Tuning a minibinder against a Streptomyces DUF4232 protein

The target is a DUF4232 domain-containing protein from an unclassified Streptomyces, and the sequence used here may be a single domain of it.

Target sequence: PPARPTQPGAQTPGPASGPSCPEGGVRLVETGGDAAMGLRVEGFRLVNCGTEEYVLEGYPGVSLRGDRNEPLEVAVVHGTAGVTTGVPDIEAAPQRVVLAPGQAAAWSVVWRNLVTDPSVPATTAAAMEVEPRPGAPRLRLRLTRPLDLGNTGKLGIGPWTAATR

The binder is a minibinder of 77 residues, which starts out as: MKIIEKHLRKIGYNVKYLDAEIYLGKKILFEKPLIYIEGYLYLEDKPPDHPTEFEVAIYEDNTLFIYVDNREYEFQI

Backbone model:
Amino acid sequence: PPARPTQPGAQTPGPASGPSCPEGGVRLVETGGDAAMGLRVEGFRLVNCGTEEYVLEGYPGVSLRGDRNEPLEVAVVHGTAGVTTGVPDIEAAPQRVVLAPGQAAAWSVVWRNLVTDPSVPATTAAAMEVEPRPGAPRLRLRLTRPLDLGNTGKLGIGPWTAATR
Amino acid sequence: MKIIEKHLRKIGYNVKYLDAEIYLGKKILFEKPLIYIEGYLYLEDKPPDHPTEFEVAIYEDNTLFIYVDNREYEFQI
């Protein structure tokens, strides 16, 4: 078939763009979540915005901060044990994911907005620090959808997976 | 529905009556409770034109979750 028509200088300046590529060549973005009752899930993409191949395997390192940037005491577990009731779909086996420049990996987290001991305050995570692989620079992401963790102090995370787009 | 009302009273909801739909085996997100219930509570201490939305999920291991006023509560039955 014929080539597509000529595209004019496609980089028309738009509104002020988002953050530049962080040190380390990858950028973490929110992709959306879902909820049912107190059960919550949020998705992310790690975008290779550098010029070299980026290799991921396993689970990122994760820590959470509140809305005053205070560290939160949250148990981060691999998979959904202790968070969901039933067999969860996010317990994919960890695997190696290789990102060419411009490609992205998918990642998700799961929690419950569950309150048990009424004397224990609920916590909300407003920001997340993510170490994509051991020794890599930490990525800080201010969450547009804060994680309303209740007061049981648990967050389940999935492994990096391939994103086909 | 008496067991649901009993547990709602434990968390402070004095139910006059409720109006709800009951689903069996309905998947909610990535869980599949045995029984899922959603509807409205008509509370003894509130006027009837402002019912309270609620949801309940009951699982095979006898876990009962109640979700009301943006809070989730867990019971073992």

The site on the target is built mostly from strands and loops. One stretch runs from Asp34 to Val41, with Met37 and Gly38 in a loop at its middle. Another covers Val83 to Pro88, and a third runs from Arg112 to Val115.

Every structure and outcome here is a computational prediction of the interface, not a measurement. Each candidate makes one change to the baseline, meaning the best design so far, and is compared with it.

The binder's Glu31 sits in a loop, where it touches the target's Leu39, Thr84 and Thr85, hydrogen bonds to the Thr85 backbone and forms a salt bridge with Arg112. If there is room only for changes that improve binding, does Glu31→Tyr qualify? It doesn't; predicted binding goes down. The tyrosine keeps only the Leu39 contact. A neutral ring cannot pair with arginine as a carboxylate does, and the lost polar contacts probably account for the drop.

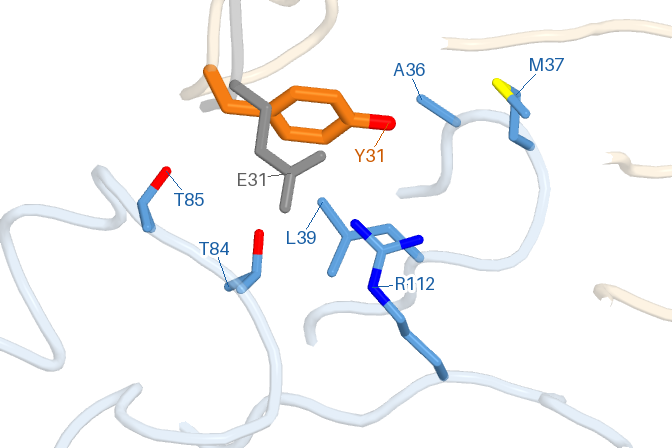
Glu31→Tyr, with the old side chain in gray, the new one in orange and target residues, including Leu39, Thr84, Thr85 and Arg112, in blue. Only one of the repeated predictions is pictured each time, with dashes for its possible hydrogen bonds; the discussion ignores those that don't recur across predictions.

On the binder's fourth strand, Tyr67 lies against the target's Met37 and Gly38 and hydrogen bonds to Arg40. How does Tyr67→Phe bind compared with the baseline? It is predicted to bind about as well, so the tyrosine stays. Phenylalanine still covers Met37 and Gly38 but has no hydroxyl to offer Arg40, which suggests that this hydrogen bond adds little.

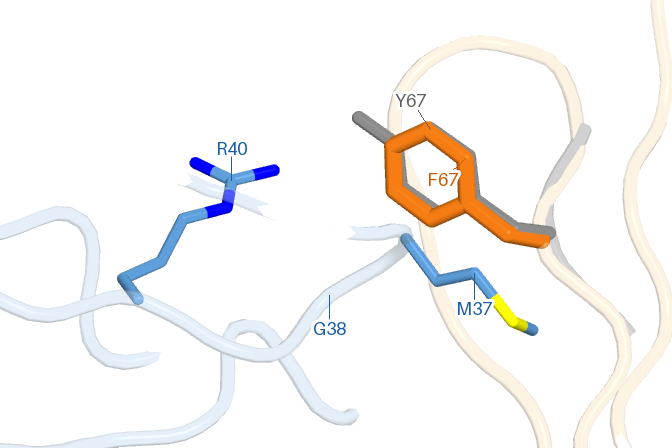
Tyr67→Phe beside the target's Met37, Gly38 and Arg40.

Val56, on the binder's third strand, only grazes the target's Met37. Does Val56→Ile improve, impair or maintain binding? It likely maintains it, by the prediction, and the baseline stands. Isoleucine is just as marginal to Met37, so its extra carbon seems to find little to do. A new contact between the binder's Tyr73 and the target's Val115 brings no evident gain.

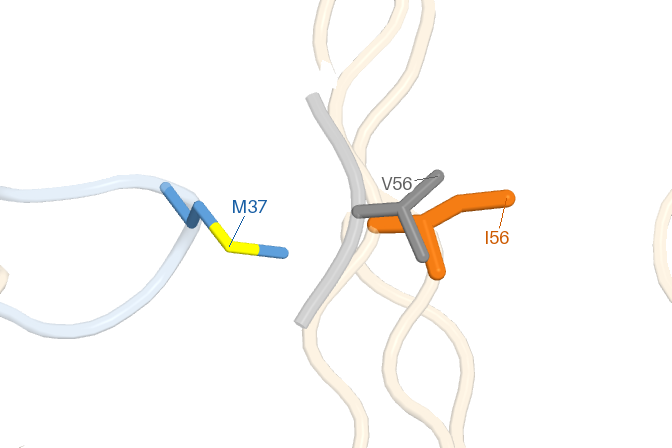
Val56→Ile near the target's Met37.

Glu72, on the binder's fifth strand, touches the target's Gly38 and Leu114. It hydrogen bonds to the Gly38 backbone and forms a salt bridge with Arg112, while its own backbone pairs with those of Asn113 and Val115. Would you keep Glu72→Ile or drop it? Drop it; predicted binding suffers badly. Isoleucine rests against Met37, Arg112 and Leu114, but the polar links at this position vanish, as do hydrogen bonds made by the binder's Glu31 and Tyr67. Greasy contact appears to be a poor substitute for that network.

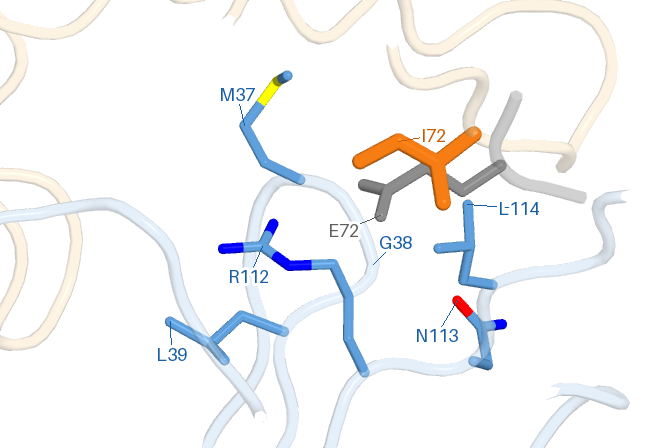
Glu72→Ile among the target's Met37, Gly38, Arg112, Asn113 and Leu114.

Back in the binder's loop, Glu31 still has its salt bridge to the target's Arg112 and its contacts with Leu39, Thr84 and Thr85. Does Glu31→Phe earn a place as an improvement? It doesn't; modelled binding falls. The ring touches Ala36 and Leu39 but gives up the threonines and the arginine. With or without a hydroxyl, an aromatic ring does worse here, which points to the acidic group as the useful feature.

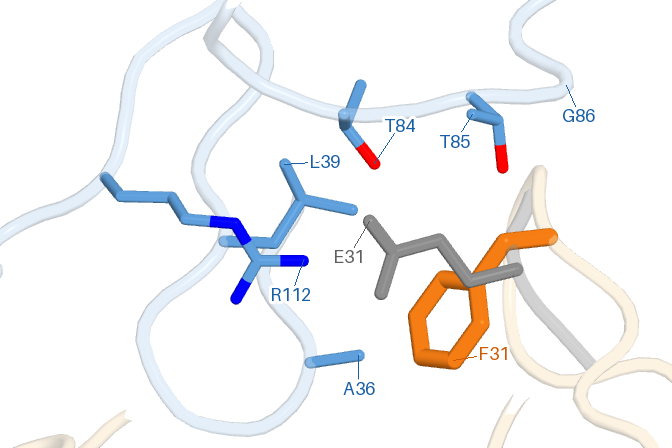
Glu31→Phe with the target's Ala36, Leu39, Thr84, Thr85 and Arg112.

In the same binder loop, Leu29 spreads across the target's Asp34, Ala35, Ala36, Leu39 and Val41. How does Leu29→Asn compare with the baseline? It is expected to bind more weakly. Asparagine hydrogen bonds to Asp34 and the Ala35 backbone, while the binder's Phe30 picks up contacts with Asp34, Ala35 and Ala36, and Glu31 loses its bond to Thr85. On this largely nonpolar patch, new hydrogen bonds apparently cannot repay the loss of leucine's cover.

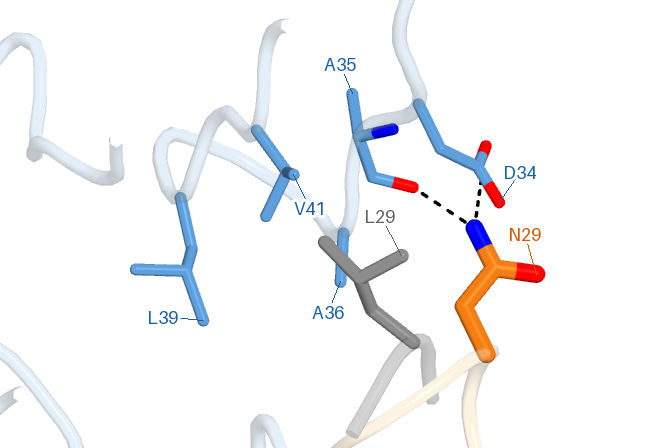
Leu29→Asn beside the target's Asp34, Ala35, Ala36, Leu39 and Val41.

The binder's Ala57, on the third strand, sets its methyl group against the target's Met37. Will Ala57→Val help, hurt or make no difference? It likely hurts, as computed binding is weaker. Valine still touches Met37, but contacts shift in the binder's loop: Phe30 trades the target's Val110 for Val87, and Glu31 moves its hydrogen bond from Thr85 to Thr84. The branched side chain may be too bulky here, though the contacts alone do not settle the cause.

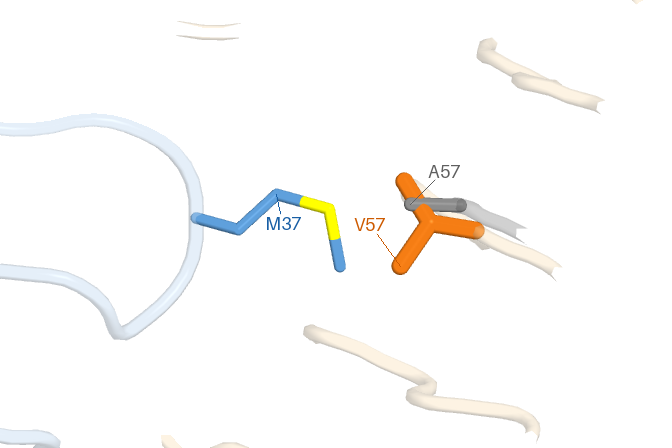
Ala57→Val against the target's Met37.

Glu55, on the same binder strand, also leans on the target's Met37. Is Glu55→Asp one to keep or to drop? It could go either way; predicted binding hardly shifts, and the baseline keeps its glutamate. Aspartate preserves both the charge and the Met37 contact, so the exact length of this side chain seems unimportant.

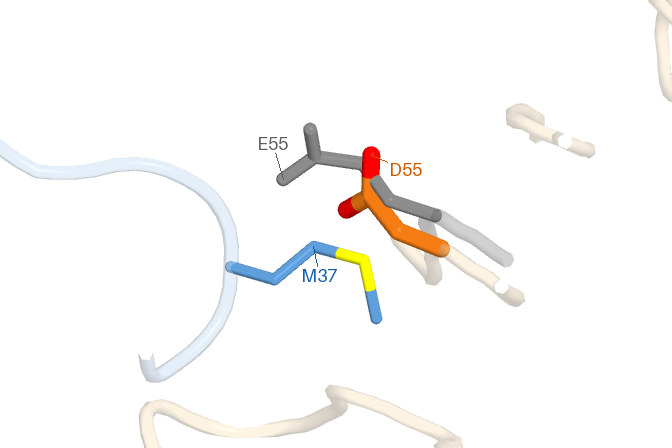
Glu55→Asp next to the target's Met37.

Phe65, on the binder's fourth strand, contacts the target's Thr85, Arg112 and Leu114. If only gains count, does Phe65→Trp make the cut? It doesn't; predicted binding drops sharply. The model cannot place this candidate on the target with any confidence, so there are no new contacts to interpret. One plausible reading is that the larger ring system does not fit.

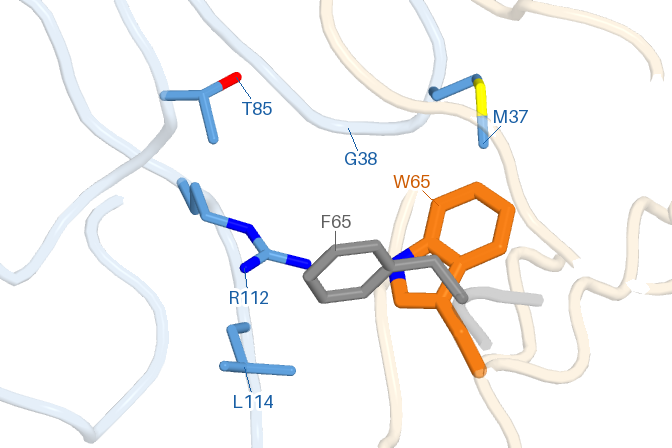
Phe65→Trp with the target's Met37, Gly38, Thr85, Arg112 and Leu114.

The binder's loop residue Phe30 nestles against the target's Leu39, Val41, Thr84 and Val110. How does Phe30→Ala bind relative to the baseline? More weakly, according to the prediction. Alanine only brushes Leu39 and Val87. A methyl group buries much less nonpolar surface than a phenyl ring, which is the likely cost.

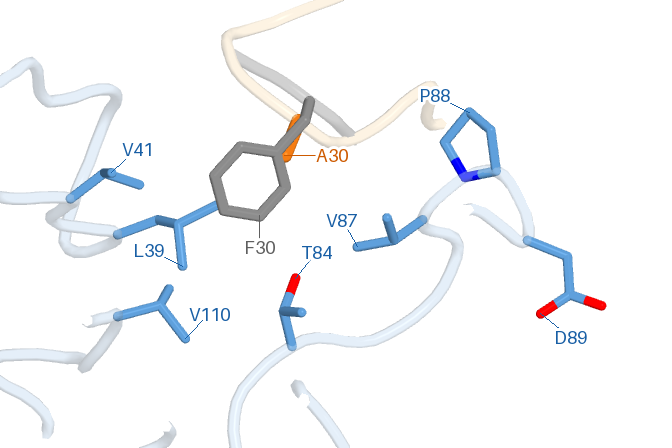
Phe30→Ala near the target's Leu39, Val41, Thr84, Val87 and Val110.

Asp61 lies in a binder loop at the fringe of the interface, in glancing contact with the target's Thr85. Should we expect Asp61→Thr to strengthen binding, weaken it or leave it alone? It likely strengthens predicted binding, and this candidate becomes the baseline. The threonine itself makes no consistent contact with the target. The binder's Phe30 moves from Val110 to Val87, and Glu31 now hydrogen bonds to Thr84 instead of Thr85. The same shifts accompanied the weaker Ala57→Val, however, so the contacts do not explain the gain.

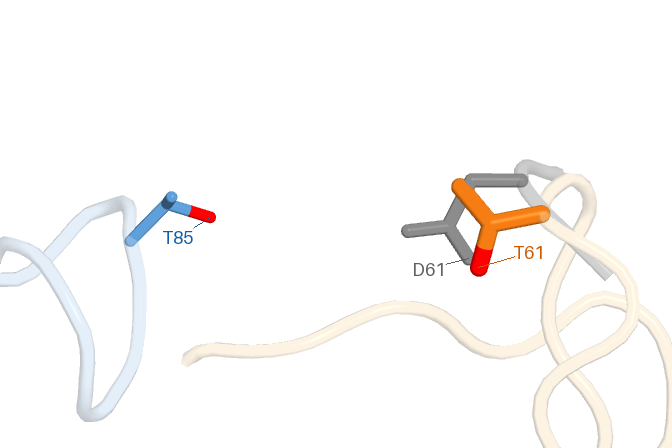
Asp61→Thr near the target's Thr85.

In the baseline that carries Thr61, the binder's Phe65 rests on the target's Arg112 and Leu114. Would you keep Phe65→Asn or let it go? Keep it; predicted binding improves, and the baseline now has both Thr61 and Asn65. Asparagine only skims Met37 and Leu114. Meanwhile the binder's Glu72 gains close contact with Met37 and Arg112, and Phe30 reaches Gly86, though Ile28 leaves Met37. Taken with the tryptophan result, this suggests that position 65 is crowded and that a smaller side chain lets its neighbors settle against the target.

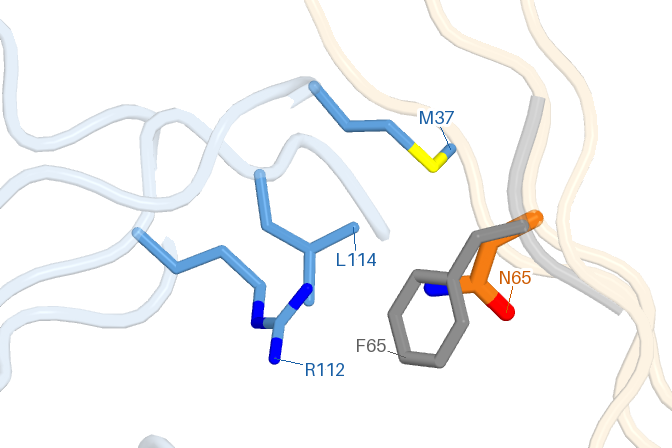
Phe65→Asn with the target's Met37, Arg112 and Leu114.

The binder's Tyr67 still covers the target's Met37 and Gly38 and hydrogen bonds to Arg40. Does Tyr67→Ser qualify as an improvement? It doesn't; computed binding declines. Serine touches only Met37, and a new hydrogen bond from the binder's Glu55 to the Met37 backbone does not make up the difference. Since phenylalanine was tolerated in the earlier baseline, the ring is probably what matters. Glycine has no side chain, so a flat ring can lie close over it.

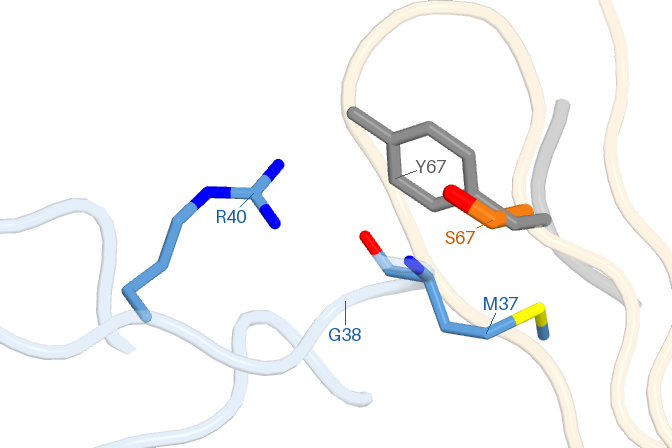
Tyr67→Ser beside the target's Met37, Gly38 and Arg40.

The binder's Phe30 now sits against the target's Val41, Gly86 and Val87. How does Phe30→Asp fare against the baseline? It is predicted to bind far more weakly. Aspartate makes only faint contact with Val87 and Pro88. Like alanine it gives up the ring, and it also brings a charge to a nonpolar surface, which may explain the steeper fall.

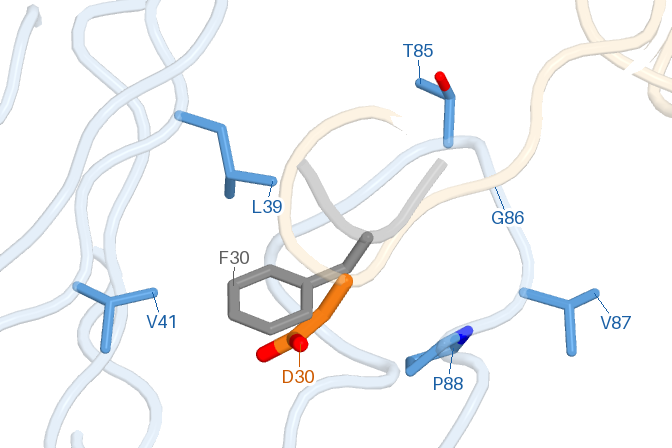
Phe30→Asp near the target's Val41, Gly86, Val87 and Pro88.

The binder's Glu72 now touches the target's Met37, Gly38, Arg112 and Leu114, and retains its salt bridge to Arg112 and its hydrogen bonds to the Gly38, Asn113 and Val115 backbones. Does Glu72→Pro improve, impair or maintain binding? It likely impairs it, and the predicted loss is large. Proline contacts Gly38, Asn113 and Leu114, but it has neither a carboxylate nor a backbone NH, and the polar links disappear. The binder's Tyr67 and Asn70 also lose their bonds to Arg40. Its Arg71 finds the target's Asn113 backbone and Asp148, without rescuing the candidate. As with isoleucine, the broken network around position 72 is the probable cause.

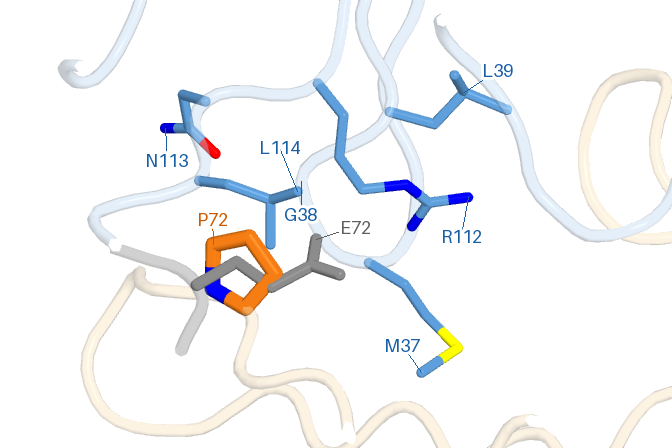
Glu72→Pro among the target's Met37, Gly38, Arg112, Asn113 and Leu114.

The best design overall carries Asp61→Thr and Phe65→Asn. It is predicted to bind far better than the starting design, and its interface is modelled with confidence.

Final sequence: MKIIEKHLRKIGYNVKYLDAEIYLGKKILFEKPLIYIEGYLYLEDKPPDHPTEFEVAIYETNTLNIYVDNREYEFQI

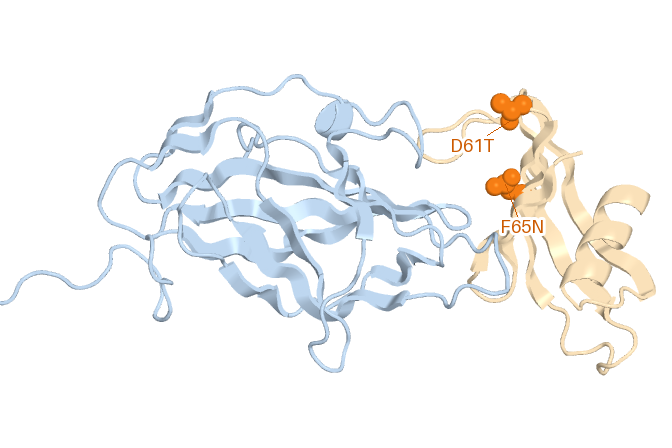
The final complex, with the target in pale blue, the binder in pale orange and the changed side chains, Thr61 and Asn65, as orange spheres.

What does this target want from a binder? The predictions favor glutamates at binder positions 31 and 72, both paired with the target's Arg112, with the backbone at 72 free to hydrogen bond to Asn113 and Val115. They favor sizeable nonpolar side chains in the loop: leucine at 29 over the target's Ala35, Ala36 and Leu39, and phenylalanine at 30 against Val41, Gly86 and Val87. Around the target's Met37 and Gly38, they favor an aromatic ring at 67, with or without a hydroxyl, and a small alanine at 57.

Position 65 does best with the compact, polar asparagine, and 61 prefers threonine to aspartate for reasons that remain unclear. Positions 55 and 56 tolerate the conservative changes tried. On this computed evidence, avoid trading either key glutamate for an aromatic or nonpolar residue, making 29 polar, shrinking or charging 30, removing the ring at 67, and adding bulk at 57 or 65.